# Swapping side chains on a globin binder

The starting design is a 93-residue minibinder whose three helices all touch its target, monomeric globin component M-IV from Glycera dibranchiata.

Starting design: MSKEEFMEAFRKELAALLKDFRKDFKELISNPESDDEKLNKFMEKYYKRFMEIYDDYMRRSKDEETRRELEEYYKFFMMILMMAIIIFNFMMQ

Target: MGLSAAQRQVVASTWKDIAGSDNGAGVGKECFTKFLSAHHDIAAVFGFSGASDPGVADLGAKVLAQIGVAVSHLGDEGKMVAEMKAVGVRHKGYGYKHIKAEYFEPLGASLLSAMEHRIGGKMTAAAKDAWAAAYADISGALISGLQS

Structure prediction before any mutation:
């Protein structure tokens, strides 16, 4: 588990383009808009009035800002994993043990799609693989904490 | 009971549960005193309520097509729990 040095470099360099002038807020909005549009029943449960709800944009901006923080720590993989695991450890209970990595995959797909839309051809096959690996590490660490 | 009536009954029970879920979750995230322990109790309450319904209908299901449809609702509910964690952690800050 973990990114190669080449993968870390690709993630860091493409993050600059993904973040743009808004620290990734636009990508975040698009990610959750796509996800909640594909999962309308989920959006309804949380009271979002639809994919254009201002709360969707706010959530997306905050999530992408945190991804930017994680990217700044790619050279310290132990710290990144520990921080995400700690989030999971705070959320213990019967329901948390049944949240699996596969349930994060649709959100990850929406995120990668939004990133690709933002940066176009800079989202190469290697960049997609690197971001998928980074997403898997982050969600895996969270799940490890939920299951501890 | 037909397969359609069976699944309609399940969906009605799930809808009632999700209506309560939505109300309680809004109260949880609106309260500045909410913490991880309150989220954990909320999640445990709704996981248990869902599993009571889900296990009952899985036990009473009579064919594989019905069980697979119920399993899709299980995945749907787990994704709702995942989203609750995300929203709580980012929208409470």

Binder helix 1 rests against target Val45 and Phe46, helix 2 follows target Arg90 through His98, and helix 3 meets a hydrophobic surface that includes target Phe32, Phe35 and Phe104. All structures and binding effects here are computed, not measured.

Each variant is built from and compared with the reference, the best design so far.

## 1. M43L/M82Y

What happens when two binder methionines become leucine and tyrosine?

Prediction: The calculation disfavors the pair. Leu43 still touches target Tyr96. Tyr82 keeps target Phe104 but trades Tyr103 for Leu142, and binder Met78 and Met79 lose contacts, suggesting that the rigid ring disturbs its neighbors.

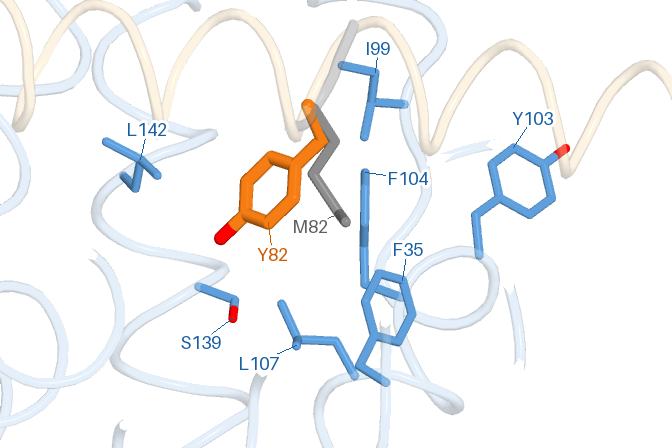
M82Y near target Tyr103, Phe104 and Leu142, with the old side chain gray, the new orange and target residues blue. Only one of the repeated predictions is pictured each time, with dashes for its possible hydrogen bonds; the discussion ignores those that don't recur across predictions.

## 2. I80G/I86W

How do glycine and tryptophan fare in place of two isoleucines?

Prediction: Predicted binding is much weaker. Gly80 gives up target Val45 and Phe46, Trp86 reaches target Gln66, and the binder shifts. Lost packing, glycine's poor helix propensity or tryptophan's bulk could be responsible.

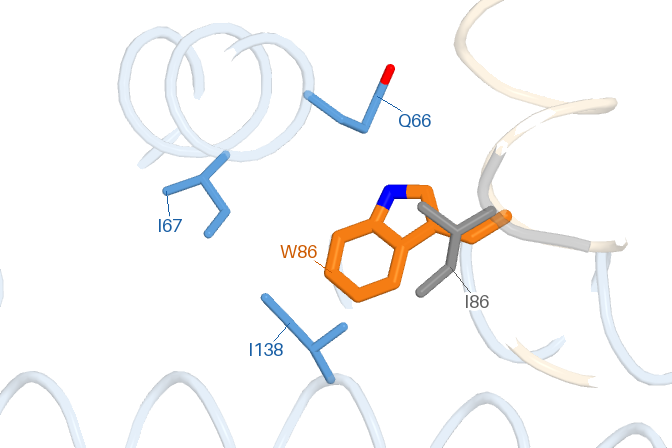
I86W near target Gln66, Ile67 and Ile138, with the old binder overlaid on the new pose.

## 3. F25L/A84L

What if binder positions 25 and 84 both carry leucine?

Prediction: Expected binding is about unchanged, so the reference stays. Both positions lose target Phe46, but the binder resettles. Its Leu18 now meets that ring, and its Arg11 and Leu14 reach target Val45, perhaps compensating.

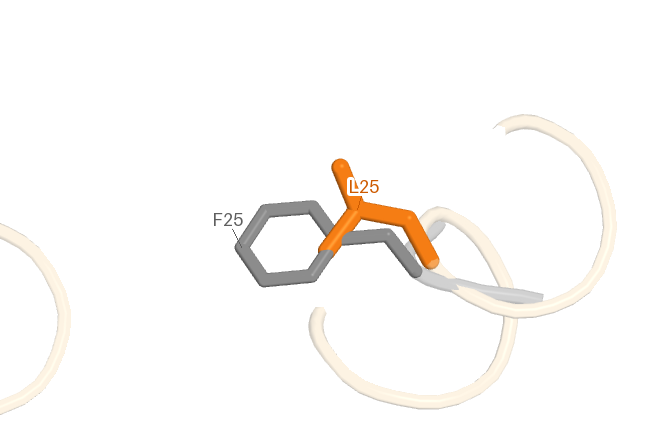
F25L, with the old binder overlaid on the new pose.

## 4. D36E/M83Q

What follows from a longer acid at 36 and an amide at 83?

Prediction: This is a large predicted loss. In the reference, binder Asp36 forms a salt bridge with target Arg90, and binder Met83 nestles among target Phe32, Phe35, Ile42 and Phe46. Burying polar glutamine there is probably costly, but the variant cannot be placed reliably, so its contacts are unknown.

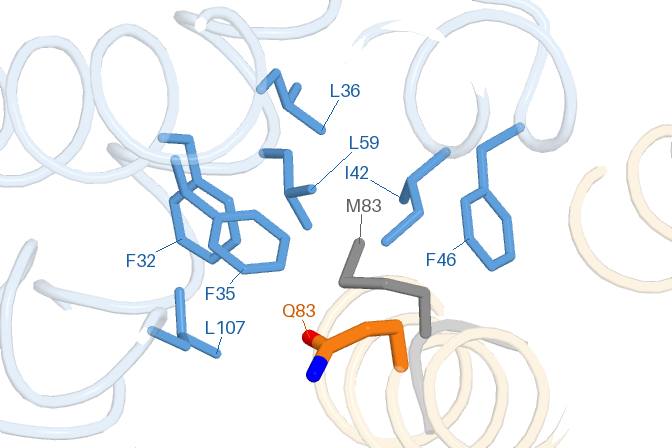
M83Q with target Phe32, Phe35, Ile42 and Phe46.

## 5. I86V/F90W

What does shrinking position 86 while enlarging 90 do?

Prediction: The calculation has no clear preference, and neither swap is kept. Val86 touches target Phe32, whereas isoleucine only grazed the target. Trp90 retains phenylalanine's partners, target Lys62, Val63 and Gln66, suggesting room for a larger ring.

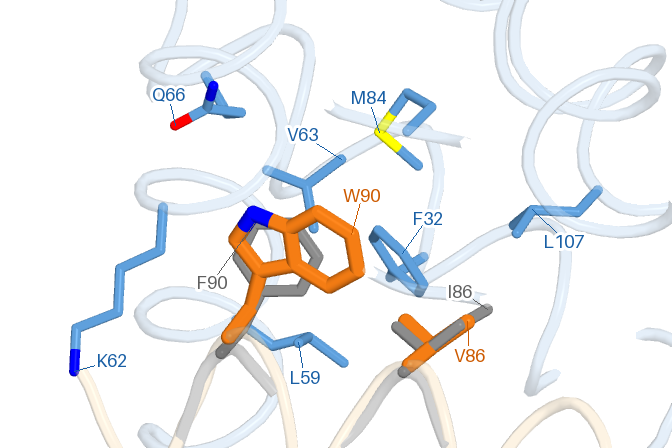
F90W and I86V near target Phe32, Lys62, Val63 and Gln66.

## 6. L39E/M82K

How does the complex respond when two hydrophobic binder residues become charged?

Prediction: The swaps are predicted to destabilize it. Glu39 exchanges target His91 for salt bridges with target Arg90 and Lys92. Lys82 hydrogen-bonds to the backbone of target Tyr103 but lies against target Ile99 and Phe104. Stripping water from these charges may cost more than the new bonds return.

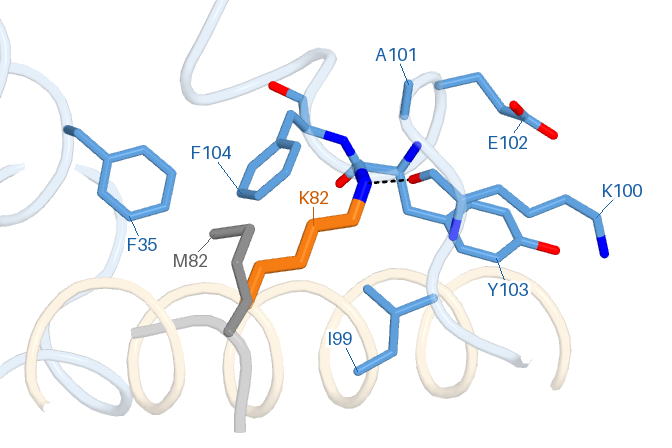
M82K beside target Ile99, Tyr103 and Phe104.

## 7. R22E/F76N

What comes of reversing the charge at 22 and making 76 polar?

Prediction: Predicted binding stays level, leaving the reference in place. Glu22 loses arginine's hydrogen bond to the backbone of target Ala44 but still touches target Val45. Asn76 replaces packing against target Asp41 and Ile42 with a hydrogen bond to that aspartate, possibly an even trade.

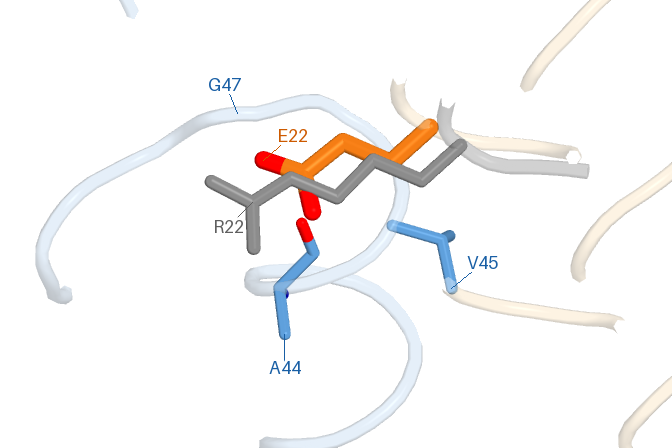
R22E near target Ala44, Val45 and Gly47.

## 8. R22D/K26M

What if two basic residues in helix 1 become aspartate and methionine?

Prediction: The variant is strongly disfavored by the calculation. Asp22 has no stable target contact, and Met26 only brushes target Lys62. The binder shifts, parting its Phe21 from target Phe46 and its Asn40 from target Tyr96. Aspartate may suit this helix less well than glutamate, though neither swap is tested alone.

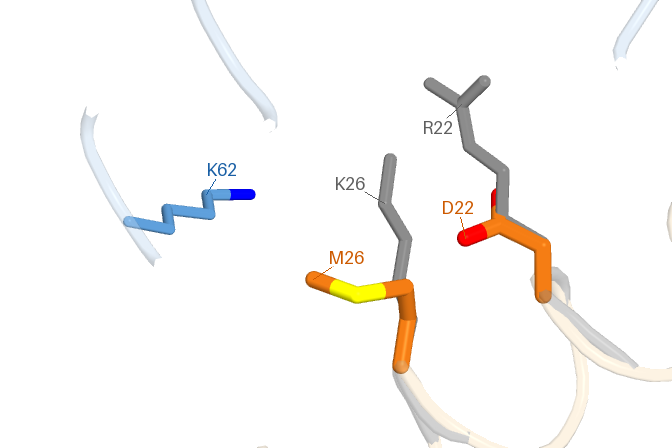
R22D and K26M with target Lys62, the old binder overlaid on the new pose.

## 9. N40D/E44D

How do two aspartates in helix 2 fare?

Prediction: Predicted binding is stronger, and this variant becomes the reference. Asp40 keeps asparagine's hydrogen bond to target Tyr96 and adds one to the backbone of target Lys92. Where Glu44 leaned against target Tyr94, Asp44 hydrogen-bonds to its backbone. Short carboxylates seem well placed to accept bonds from this stretch's backbone amides.

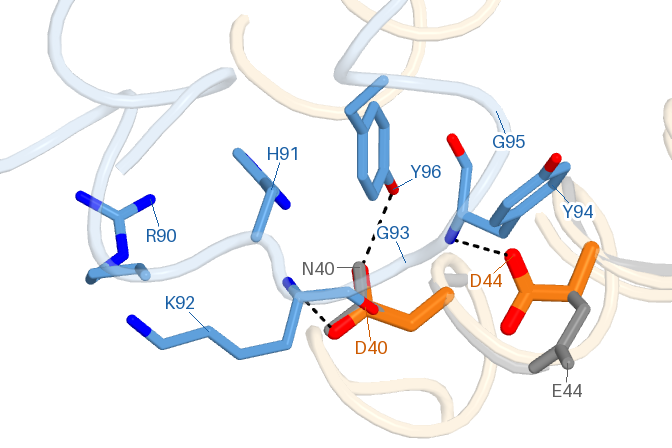
N40D and E44D along target Arg90 through Tyr96.

## 10. M83Q/F90Y

What is the effect of adding polar groups at 83 and 90?

Prediction: A much weaker binder is expected. Gln83 loses target Phe32, Phe35 and Phe46 as the binder shifts, and Tyr90 moves from target Lys62 and Val63 toward Val69 and Met84. Sharing M83Q with variant 4 casts suspicion on glutamine without isolating it.

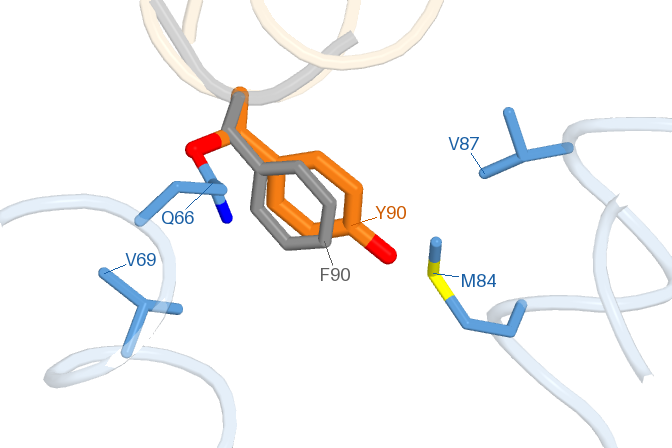
F90Y near target Gln66, Val69 and Met84, with the old binder overlaid on the new pose.

## 11. D44Y/I80W

What happens with aromatic rings at 44 and 80?

Prediction: The pair is predicted to destabilize the complex greatly. Tyr44 forfeits the backbone bond to target Tyr94. Trp80 leaves target Val45 for Phe48 and Leu59, and its bulk may drive the shift that pulls binder Phe21 off target Val45 and Phe46.

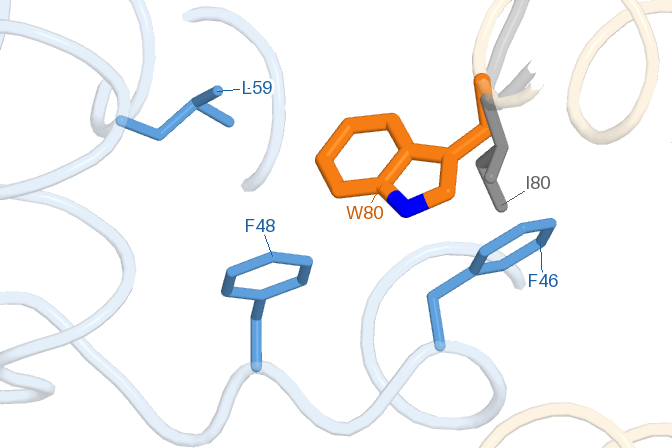
I80W near target Phe46, Phe48 and Leu59, with the old binder overlaid on the new pose.

## 12. R22A/M82L

How do alanine at 22 and leucine at 82 compare with the reference?

Prediction: They bring a predicted loss. Ala22 touches target Val45 but lacks the bond to target Ala44, while Leu82 keeps target Tyr103 and Phe104. Variant 7 lost the same bond without a net penalty, so the contacts do not clearly explain this result.

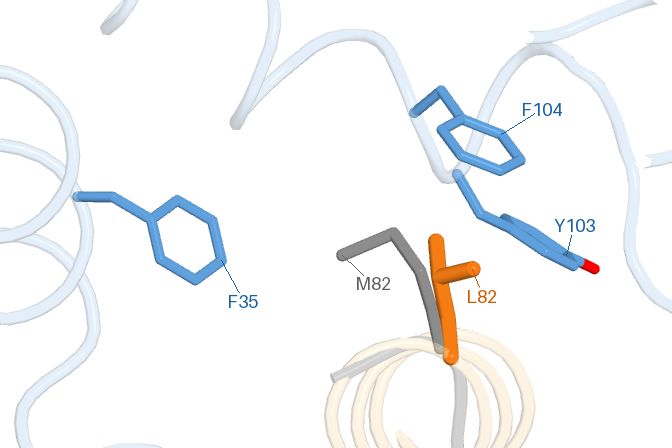
M82L among target Phe35, Tyr103 and Phe104.

## 13. R22I/M82W

What if those positions take isoleucine and tryptophan?

Prediction: Computed binding is far weaker. Ile22 trades target Ala44 and Val45 for Phe46. Trp82 leaves target Tyr103 and reaches Tyr135, Ser139 and Leu142. The binder shifts, perhaps to accommodate the ring, and its Phe21 and Phe25 lose target Phe46.

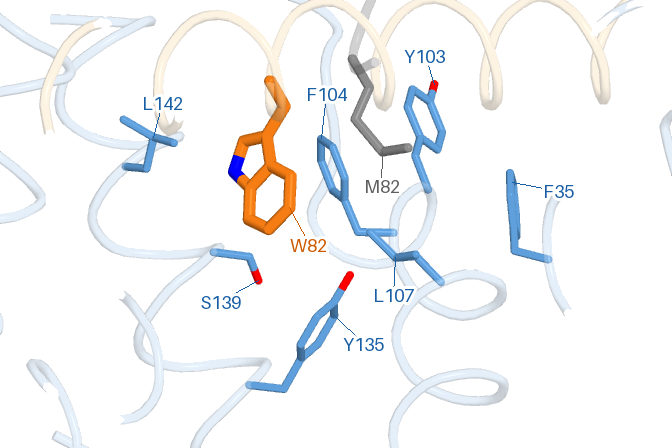
M82W near target Phe104, Tyr135, Ser139 and Leu142.

## 14. F21Y/D44Q

What do a hydroxyl at 21 and an amide at 44 change?

Prediction: The calculation strongly disfavors them. Tyr21 keeps target Val45 and Phe46, but Gln44 lets go of target Gly93 and Tyr94. Binder Asp40 also loses its bonds to target Lys92 and Tyr96, suggesting that the two aspartates work together.

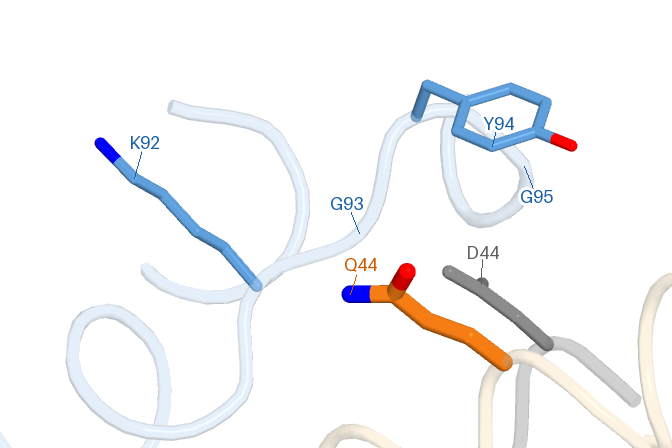
D44Q beside target Lys92 through Gly95.

## 15. Y74E/L81M

How do glutamate and methionine fare at two lightly engaged positions?

Prediction: The result is a predicted gain and the new reference. Tyr74 skimmed target His98 and Tyr103, while Glu74 makes no lasting contact. Leu81 grazed target Ile99, whereas Met81 settles against target Gly95. Binder Phe88 and Asn89 also gain packing against target His91. Flexible methionine may improve the seating, but either swap could contribute.

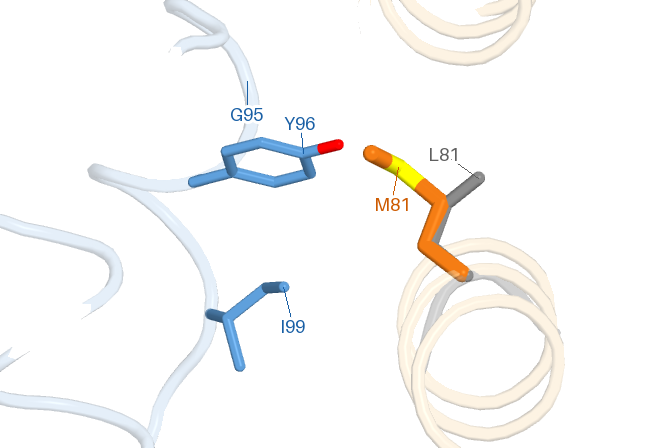
L81M near target Gly95, Tyr96 and Ile99.

## 16. Y47G/I85F

What follows from removing a ring at 47 and adding one at 85?

Prediction: This is expected to be a weaker binder. Gly47 loses tyrosine's hydrogen bond to target His98 and most contact with target Tyr94 and Gly95. Phe85 keeps target Tyr96 and Leu146 and adds His91 and Leu142, apparently without making up the difference.

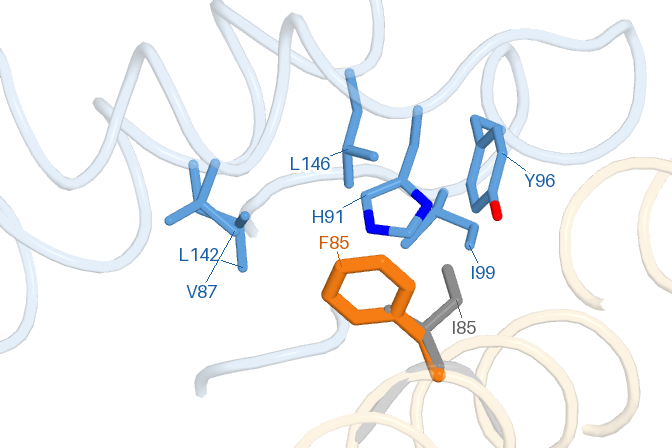
I85F among target His91, Tyr96, Leu142 and Leu146.

## What this target wants

The best design carries N40D/E44D/Y74E/L81M. Its predicted binding is much stronger than the starting design's, and its interface is modelled with confidence.

Final design: MSKEEFMEAFRKELAALLKDFRKDFKELISNPESDDEKLDKFMDKYYKRFMEIYDDYMRRSKDEETRRELEEYEKFFMMIMMMAIIIFNFMMQ

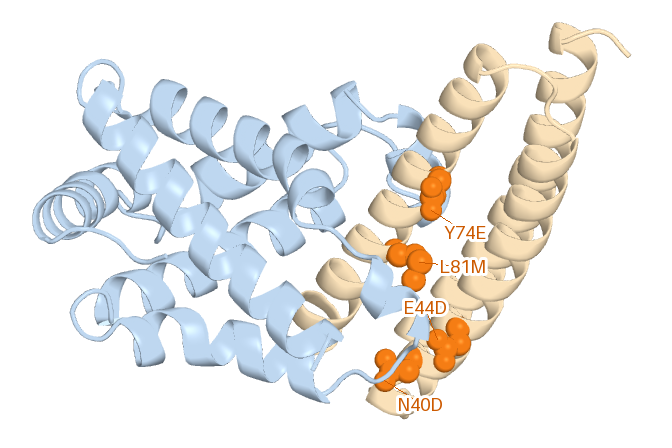
The final complex, with the target pale blue, the binder pale orange and the changed side chains as orange spheres.

The predictions favor a flexible, hydrophobic core on binder helix 3: Met83 among target Phe32, Phe35 and Phe46, Met82 against target Phe104, and Met78 and Met79 around target Tyr103. Medium-sized Ile80 joins binder Phe21 in covering target Val45 and Phe46, while binder position 90 accepts phenylalanine or tryptophan.

Along target Arg90 through His98, they favor hydrogen-bonding partners, with short acids at binder positions 36, 40 and 44 and tyrosine at 47. Binder Glu74 and Met81 are favored as a pair.

The calculations argue against glutamine at binder position 83, glycine or tryptophan at 80, and replacing Met82 or Asp44. Because swaps always come in pairs here, each single-position preference remains an inference.